Mutations in a minibinder against a type II haloacid dehalogenase

The binder covered a largely helical surface on a type II haloacid dehalogenase from Chloroflexota. One side was a helix bearing aliphatic side chains and methionines, and the other combined further helices with proline-containing loops. Aromatic residues and arginines were scattered across the site. All structures and binding outcomes here were computed by a structure prediction model, and none was measured experimentally.

Target sequence: MTSAALGDIRAITLDMYGTLLDLETGFAQGFGRFLKSKGSSRHAAEVIQIWEAVYLRESMVDTMLGRGRTLFEKVRRECLSQVFSSLHVDHKPEDIERLLTTDAQVSLFPDVQEGVSALREKFTVSVLSNGDLDSLDRAISGLSIPVHKVISAEQAGAYKPHSVVYRTATEQLNLQPSQILHVAAHTWDIRGAKAFGFMGAYLNRDNIPYGGGFPQADLEITTLTELAEILGV

Starting binder sequence: MDYLGYELDTLEDITDFFLDKFQDSVDNPDDFSLDELDEIESQLEDAYEEVSGLDDPDLRAHMVIMAEVFGYEIWLIKKERRRR

Predicted starting complex, target first:
Amino acid sequence: MTSAALGDIRAITLDMYGTLLDLETGFAQGFGRFLKSKGSSRHAAEVIQIWEAVYLRESMVDTMLGRGRTLFEKVRRECLSQVFSSLHVDHKPEDIERLLTTDAQVSLFPDVQEGVSALREKFTVSVLSNGDLDSLDRAISGLSIPVHKVISAEQAGAYKPHSVVYRTATEQLNLQPSQILHVAAHTWDIRGAKAFGFMGAYLNRDNIPYGGGFPQADLEITTLTELAEILGV
Amino acid sequence: MDYLGYELDTLEDITDFFLDKFQDSVDNPDDFSLDELDEIESQLEDAYEEVSGLDDPDLRAHMVIMAEVFGYEIWLIKKERRRR
């Protein structure tokens, strides 16, 4: 256990989508009604999971190709159209827009308000997310997420897990990588942060094993309030 | 660094390693059994284990990105295969 290394932590960075925001629950009803209206036998949760895998993969590809960073909201919309097409679900652009805006009921996971509030008593707490900055600002304001800072991959010109995203965070926080604990529900995000030199806490929201891959997380937790207890807040 | 007979000294080296090792399973997935796809996932996990051996953080990040891109591809292939 790296108890001494945990004592060096000065800031907590938090992933947003799927870590603070419960996207699957938030999209489930709208996707369910839409799929049913089109005669699809697919369950909303299944389609949302496929969509997430596709747009995360495509954001990584976008960065790999070095063509500049396509806006995350554009990637997500284009990937949803692609997923619907591959699943033979008839759709139009206005259907996608409605599903992601009007029909969406995205909220925080139950532990987020308390956990973030506790963590900020001792640490600088920042979002570090693939999301576009204006989308993040709207969500943080609209859901009253009590973070000190918002750092977007947009500011880095690339998507996680590219090192420039984590480097941008160190620069904006004015800290060394070893002084930052990154918290995320996706293993690849923890692996990227650790590869750059952050400490990593895997927030296992979905009971998915971290896996045998390296780099390993320094902590595995199931809630942000558990993390606050571990860090003595 | 050297890994499985490949020199992994540049971003291009890492890209070429993953394409050489894994692209066929993505392009022609029906040529691979579920057991063979499981072995490919294991090889991707092994590649993760070598990340700490790369001194340059940009090379480490690129290794992670390549492993995740192929990992997502294989995961999608297996999910659809098992639905059939």

The 84-residue binder laid its third helix across this surface, while its second helix met the target loop around F214. Each round mutated the best design so far, called the template, and was compared with it.

Round 1 combined Y48Q and Y72S. Binder Y48, on the second helix, had rested against target R191 and G213. Y72, on the third, had covered target L56, R57 and M60 and hydrogen-bonded to W188. The variant was predicted to bind more weakly and was dropped. It could not be placed reliably on the target. Removing both rings probably cost buried surface, though their shares could not be separated.

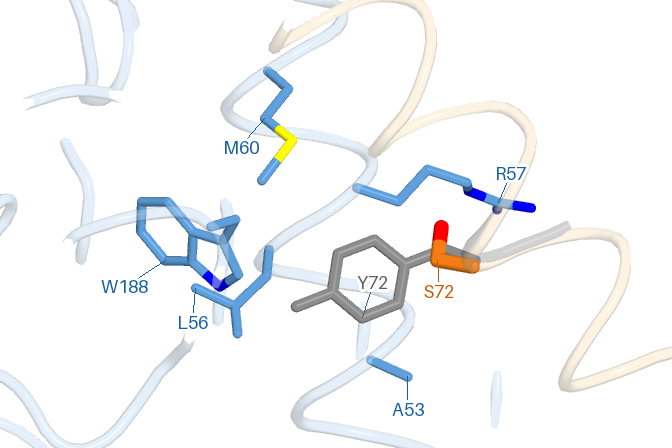
Y72S laid onto the earlier pose, with the old side chain gray, the new one orange, and target residues including L56, R57, M60 and W188 blue. Throughout, dashed lines are the polar contacts of just the one model drawn; the discussion ignores those that don't recur across predictions.

Round 2 paired Y72F, which removed the hydroxyl bonded to target W188, with R83K. Near the binder's C-terminus, R83 had formed a salt bridge with target E46 while lying against the similarly charged R42. Predicted affinity was about the same, and the template stayed. F72 kept the ring's packing, and K83 kept both the salt bridge and the unfavorable neighbor. The tyrosine's hydrogen bond therefore seemed dispensable.

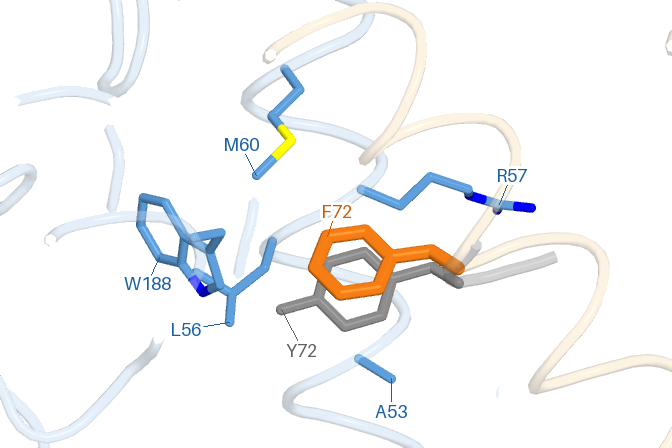
Y72F among target L56, R57, M60 and W188.

In round 3, E68R replaced a third-helix glutamate lying against target M60 and W188, and R83N removed the partner of target E46. The pair scored below the template and gave no dependable pose. An arginine at binder position 68 might have been repelled by nearby target R191, but losing the salt bridge could also have contributed.

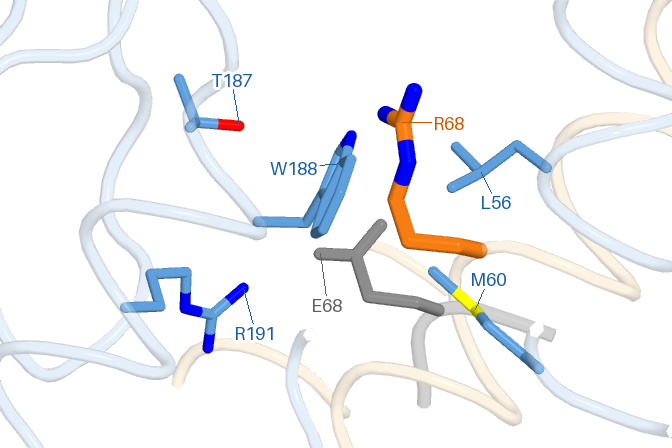
E68R near target M60, W188 and R191.

Round 4 made E45Q alone, at a second-helix residue that only grazed target G212 and G213. This was expected to be a weaker binder, and its placement was uncertain. Such marginal contacts did not explain the result. Since glutamine is close to glutamate in size, the negative charge may have mattered, perhaps through attraction to target R191.

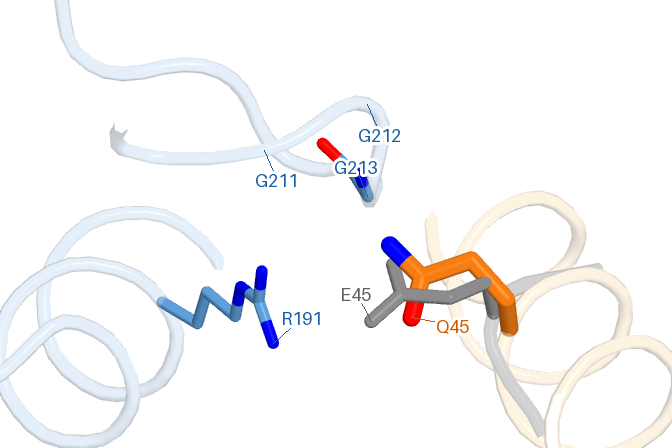
E45Q beside target R191, G212 and G213.

Round 5 introduced K79S late in the third helix, where the lysine had leaned on target I50. The mutation was predicted to destabilize the complex, so the starting design remained the template. No trustworthy pose emerged. Lysine's long hydrocarbon stem can cover a hydrophobic neighbor, and serine was probably too short to do so.

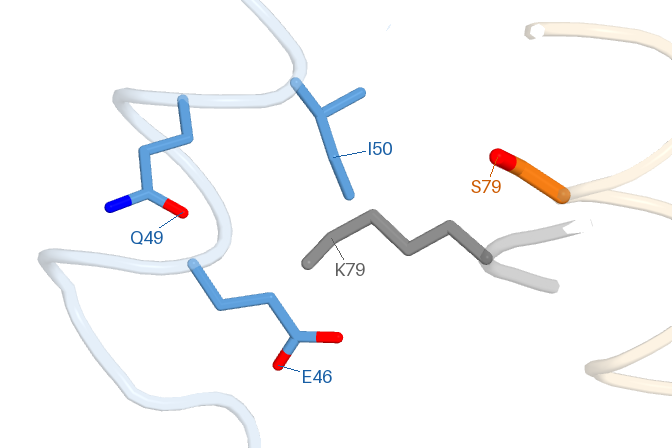
K79S with target E46, Q49 and I50.

Round 6 changed the second helix with L34D and S52A. L34 had made no consistent contact with the target, whereas S52 had touched target F214. The variant was predicted to bind more tightly and became the template. A52 still met F214, D34 stayed out of the interface, and binder W75 gained contact with target I50. Alanine favors a helix and plausibly suited the phenyl ring better than serine did, although an indirect contribution from D34 could not be excluded.

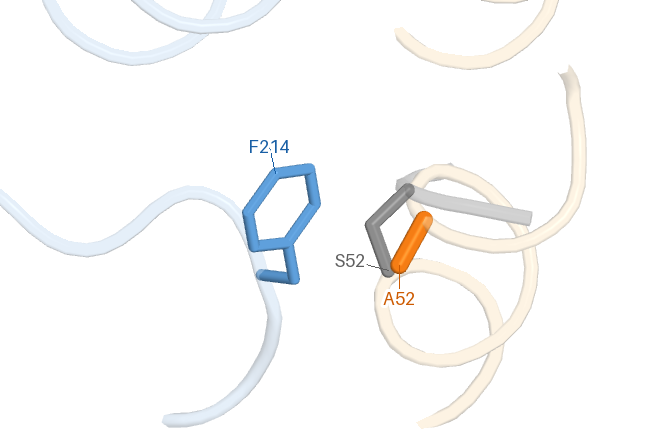
S52A next to target F214.

Round 7 brought together Y48M, at the tyrosine against target R191 and G213, and R83S, at the arginine that touched target R42 and paired with E46. Predicted affinity was far lower, and the variant was set aside without a reliable pose. Losing a broad ring and a salt bridge together may have loosened separate parts of the interface, but neither mutation could be blamed individually.

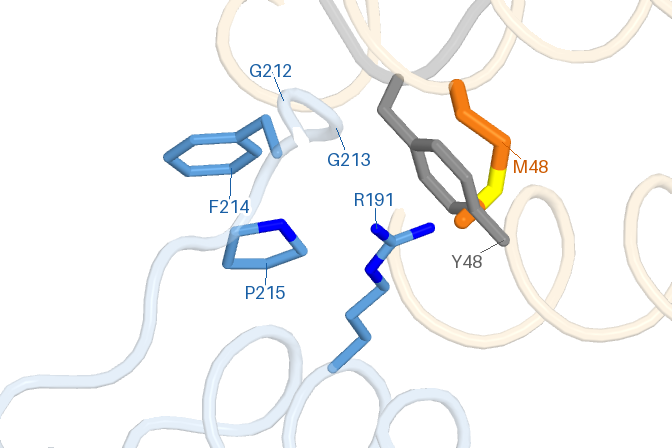
Y48M beside target R191 and the loop from G212 to P215.

Round 8 made A61T early in the third helix, where the alanine had sat against target H162 and S163. It scored far above the template and was carried forward. T61 kept S163 and reached target A195 and F196 in place of H162. Elsewhere, binder E68 gained a salt bridge with target R191, binder R83 lost its bridge to E46 but met target L87, and binder V64 left target P161. The slightly larger, branched threonine probably filled space that alanine had left open, adjusting how the whole helix sat.

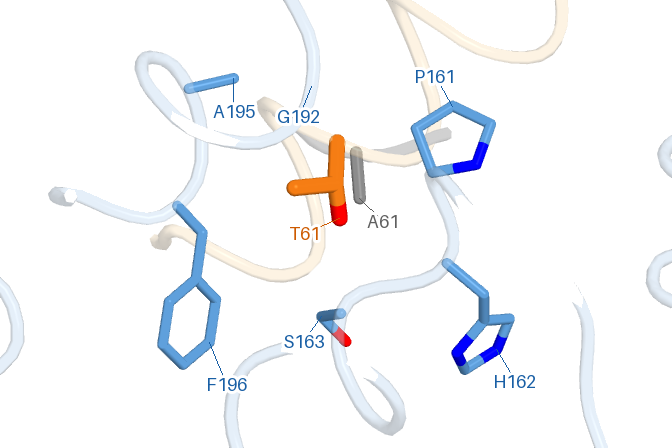
A61T among target H162, S163, A195 and F196.

In round 9, R83W replaced the arginine that now lay against target R42 and L87. Predicted binding hardly changed, and the template was retained. The tryptophan kept those neighbors and added target I50, while the bridge from binder E68 to target R191 disappeared. Extra packing and relief from charge repulsion may have been offset by that loss, or this terminal position may simply have mattered little.

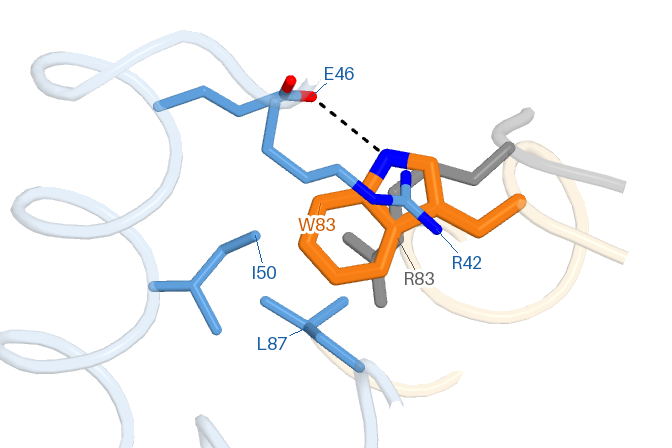
R83W with target R42, E46, I50 and L87.

Round 10 combined V69W and Y72I in the middle of the third helix. V69 had touched target M60 and V61, and Y72 had covered target A53, L56, R57 and M60 while bonding to W188. The variant scored about level with the template and was not kept. W69 extended to target R57 and M64, whereas I72 gave up M60 and the hydrogen bond. Either the larger residue compensated for the smaller, or both were tolerated independently.

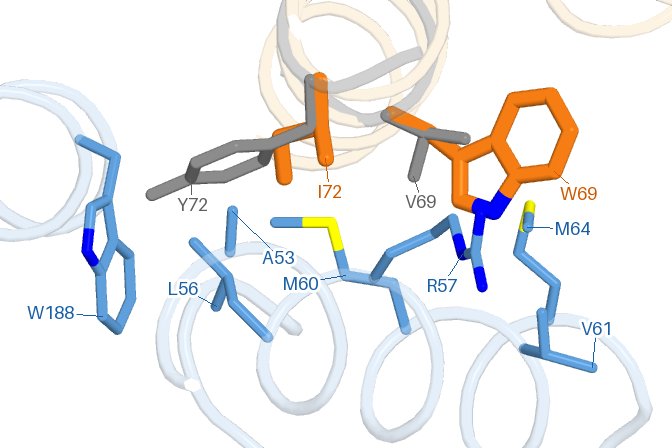
V69W and Y72I along the target helix from A53 to M64, with W188.

Round 11 made V69Y alone, again replacing the valine against target M60 and V61. Predicted affinity was essentially unchanged, so valine stayed. The tyrosine met target R57, V61 and M64 but not M60, and binder E68 lost its bridge to target R191. There appeared to be room for a ring here, with no net reward for it.

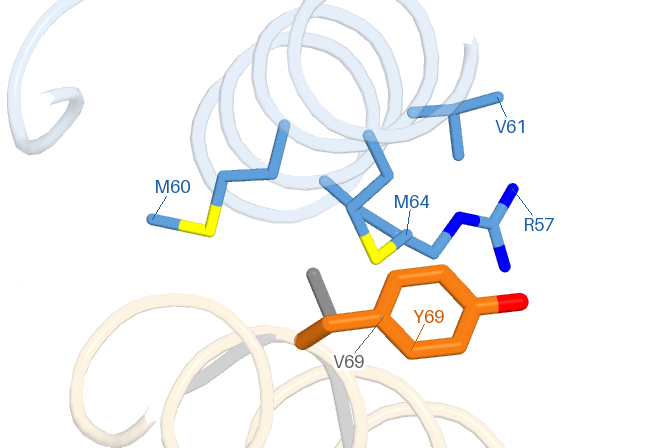
V69Y facing target R57, M60, V61 and M64.

Round 12 coupled Y72F, at the tyrosine spanning the target helix and W188, with E73F. Binder E73 had lain against target R57 and formed a salt bridge with it. The result was expected to be a much weaker binder. F73 found no lasting contact, and F72 kept only R57. Binder E68 lost its bridge to target R191 and R83 left target L87, although V64 regained target P161. Because Y72F had been tolerated in round 2, losing the acidic partner of R57 was the likelier cause, though E73F was not tested alone.

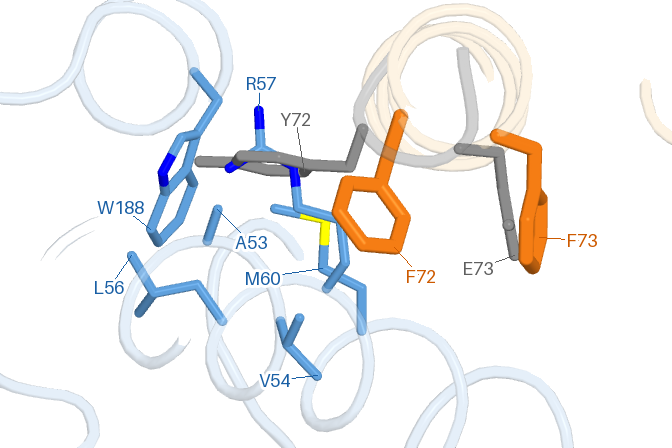
Y72F and E73F near target A53, V54, R57 and W188.

Round 13 joined Y48M with Y72I. In this template, Y48 had touched target R191, G213 and F214, and Y72 had kept its hold on target A53, L56, R57, M60 and W188. The pair was predicted to stabilize the complex, and this variant became the template. M48 contacted only R191, and I72 retained A53, L56 and R57. Binder E49 now reached target F214, and binder R83 recovered its bridge to target E46.

The smaller side chains may have let the helices settle more favorably, since their own contacts did not explain the gain. Both mutations had appeared in discarded variants, Y48M in round 7 and Y72I in round 10, so the accompanying mutations or the template evidently mattered.

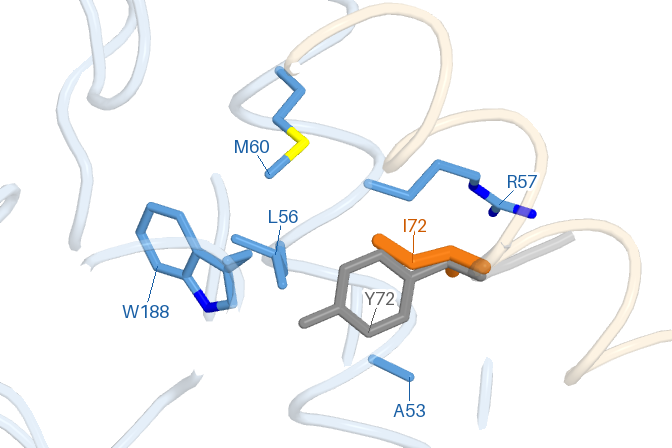
Y72I among target A53, L56, R57, M60 and W188.

Round 14 made V69M, at a valine that by now touched only target M60. The variant was predicted to bind about as tightly as the template and was not adopted. Methionine also met just M60, and binder R83 lost its bridge to target E46. The longer chain apparently found nothing more to hold.

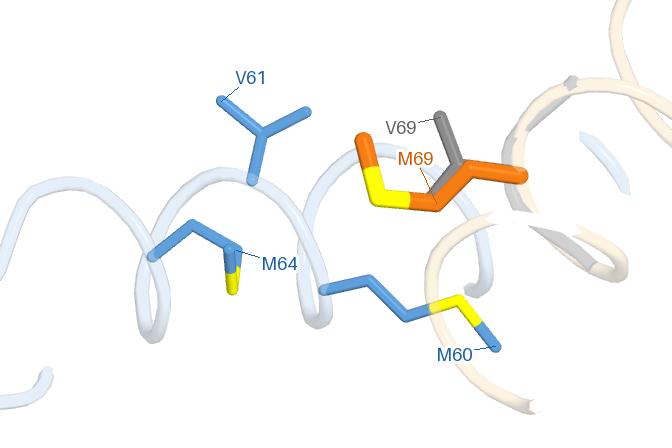
V69M beside target M60, V61 and M64.

In round 15, E68Y replaced the glutamate that lay on target M60 and W188 and paired with R191, while V69L replaced the valine against M60. Predicted affinity stayed much the same, leaving the template in place. Y68 rested against target W188 and R191 and hydrogen-bonded to T187, R191 and the backbone of W188. L69 touched target R57 and M60. Farther along, binder K79 left target I50 and R83 lost its bridge to target E46. The new interactions seemed only to balance those surrendered.

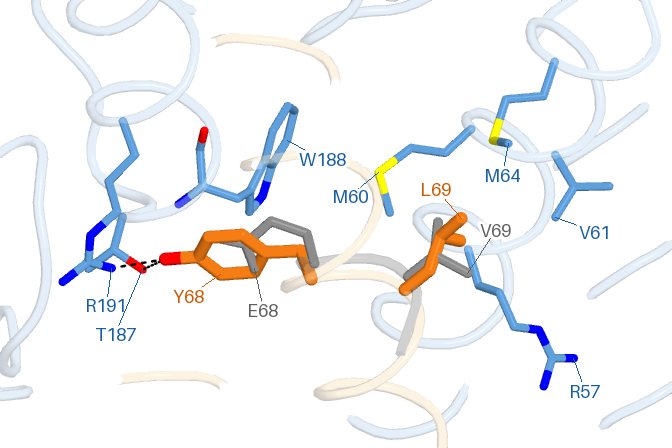
E68Y and V69L with target R57, M60, T187, W188 and R191.

Round 16 shortened a third-helix side chain with I65V, where the isoleucine had rested on target P161 and H162. It scored on a par with the template, and isoleucine was kept. Valine preserved those contacts, and binder I72 picked up target M60. A smaller branched hydrophobe was apparently sufficient against this loop.

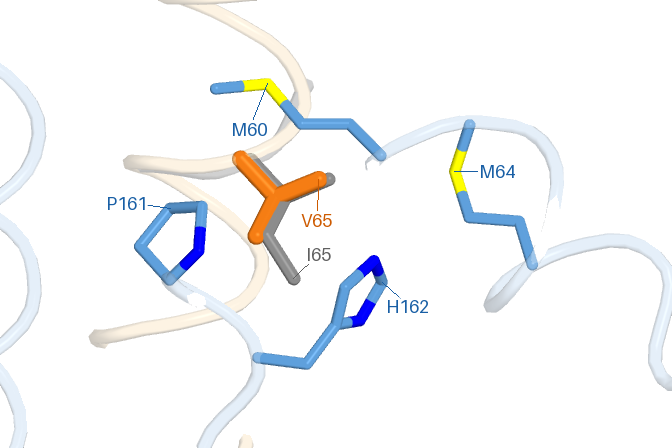
I65V near target M60, M64, P161 and H162.

Round 17 combined D58Q and L76K. At the start of the third helix, D58 had hydrogen-bonded to target S163 and formed a salt bridge with R167, while L76 had covered target V54. The variant was predicted to bind far more weakly, and its position on the target was unresolved. Glutamine cannot supply the charge for that bridge, and lysine would have brought a positive charge to a hydrophobic spot near target R57. Either could have accounted for the drop.

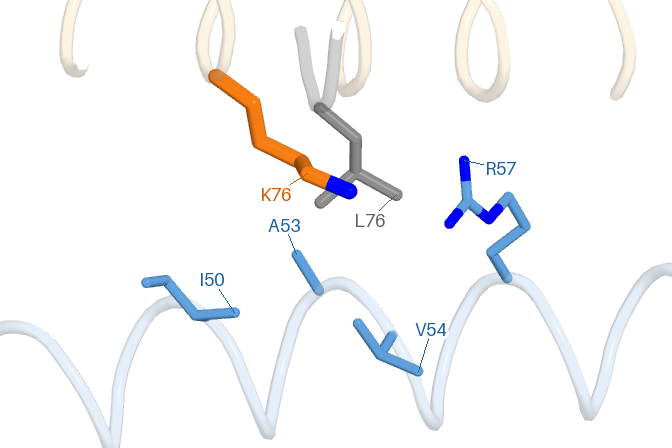
L76K facing target I50, A53, V54 and R57.

Round 18 paired I72F, at the isoleucine against target A53, L56 and R57, with K79E, at the lysine on target I50. The variant was expected to be about as strong a binder as the template and did not replace it. F72 added target M60 and W188, binder L76 reached target A53 and R57, and binder R83 met target I50 but lost its bridge to E46. E79 still touched I50, with its negative charge close to that of E46. Broader packing may have been cancelled by poorer electrostatics.

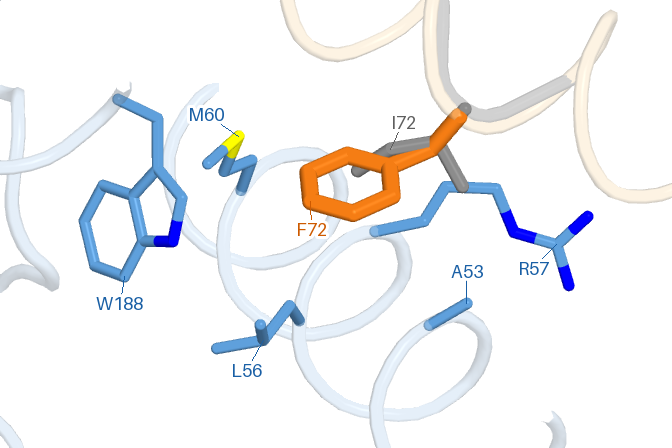
I72F among target A53, L56, R57, M60 and W188.

The best design overall was the template from round 13, carrying L34D, Y48M, S52A, A61T and Y72I. It was predicted to bind far more tightly than the starting design, and its interface was modelled with confidence.

Final binder sequence: MDYLGYELDTLEDITDFFLDKFQDSVDNPDDFSDDELDEIESQLEDAMEEVAGLDDPDLRTHMVIMAEVFGIEIWLIKKERRRR

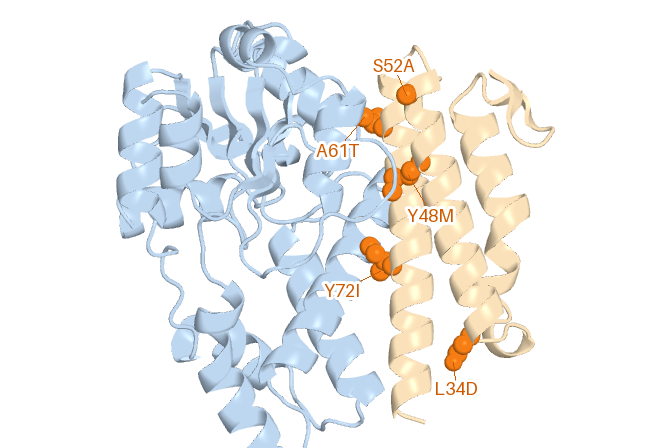
The final complex, with the target pale blue, the binder pale orange, and side chains that differ from the start as orange spheres.

The predictions favored a long helix with a hydrophobic face and acidic residues opposite the target's arginines: binder D58 with R167, E68 with R191 and E73 with R57. The clearest single gain came from threonine at binder position 61, against target S163, A195 and F196. A branched hydrophobe at 65 suited target P161 and H162, while isoleucine or an aromatic ring at 72, together with W75, L76 and a long side chain at 79, covered the target helix around I50 to R57. On the second helix, the predictions favored glutamate at 45. They also favored methionine at 48 against target R191 and alanine at 52 against target F214, though each only as part of a pair.

Extra bulk at binder position 69 or 83 brought no predicted benefit, and tyrosine at 68, tested with V69L, merely matched glutamate. The predictions argued most directly against neutralizing E45 or shortening K79 to serine. With the caution due to paired mutations, they also argued against removing the acids at 58 and 73, placing positive charge at 68 or 76, and exchanging the side chains at 48 and 72 for smaller polar ones.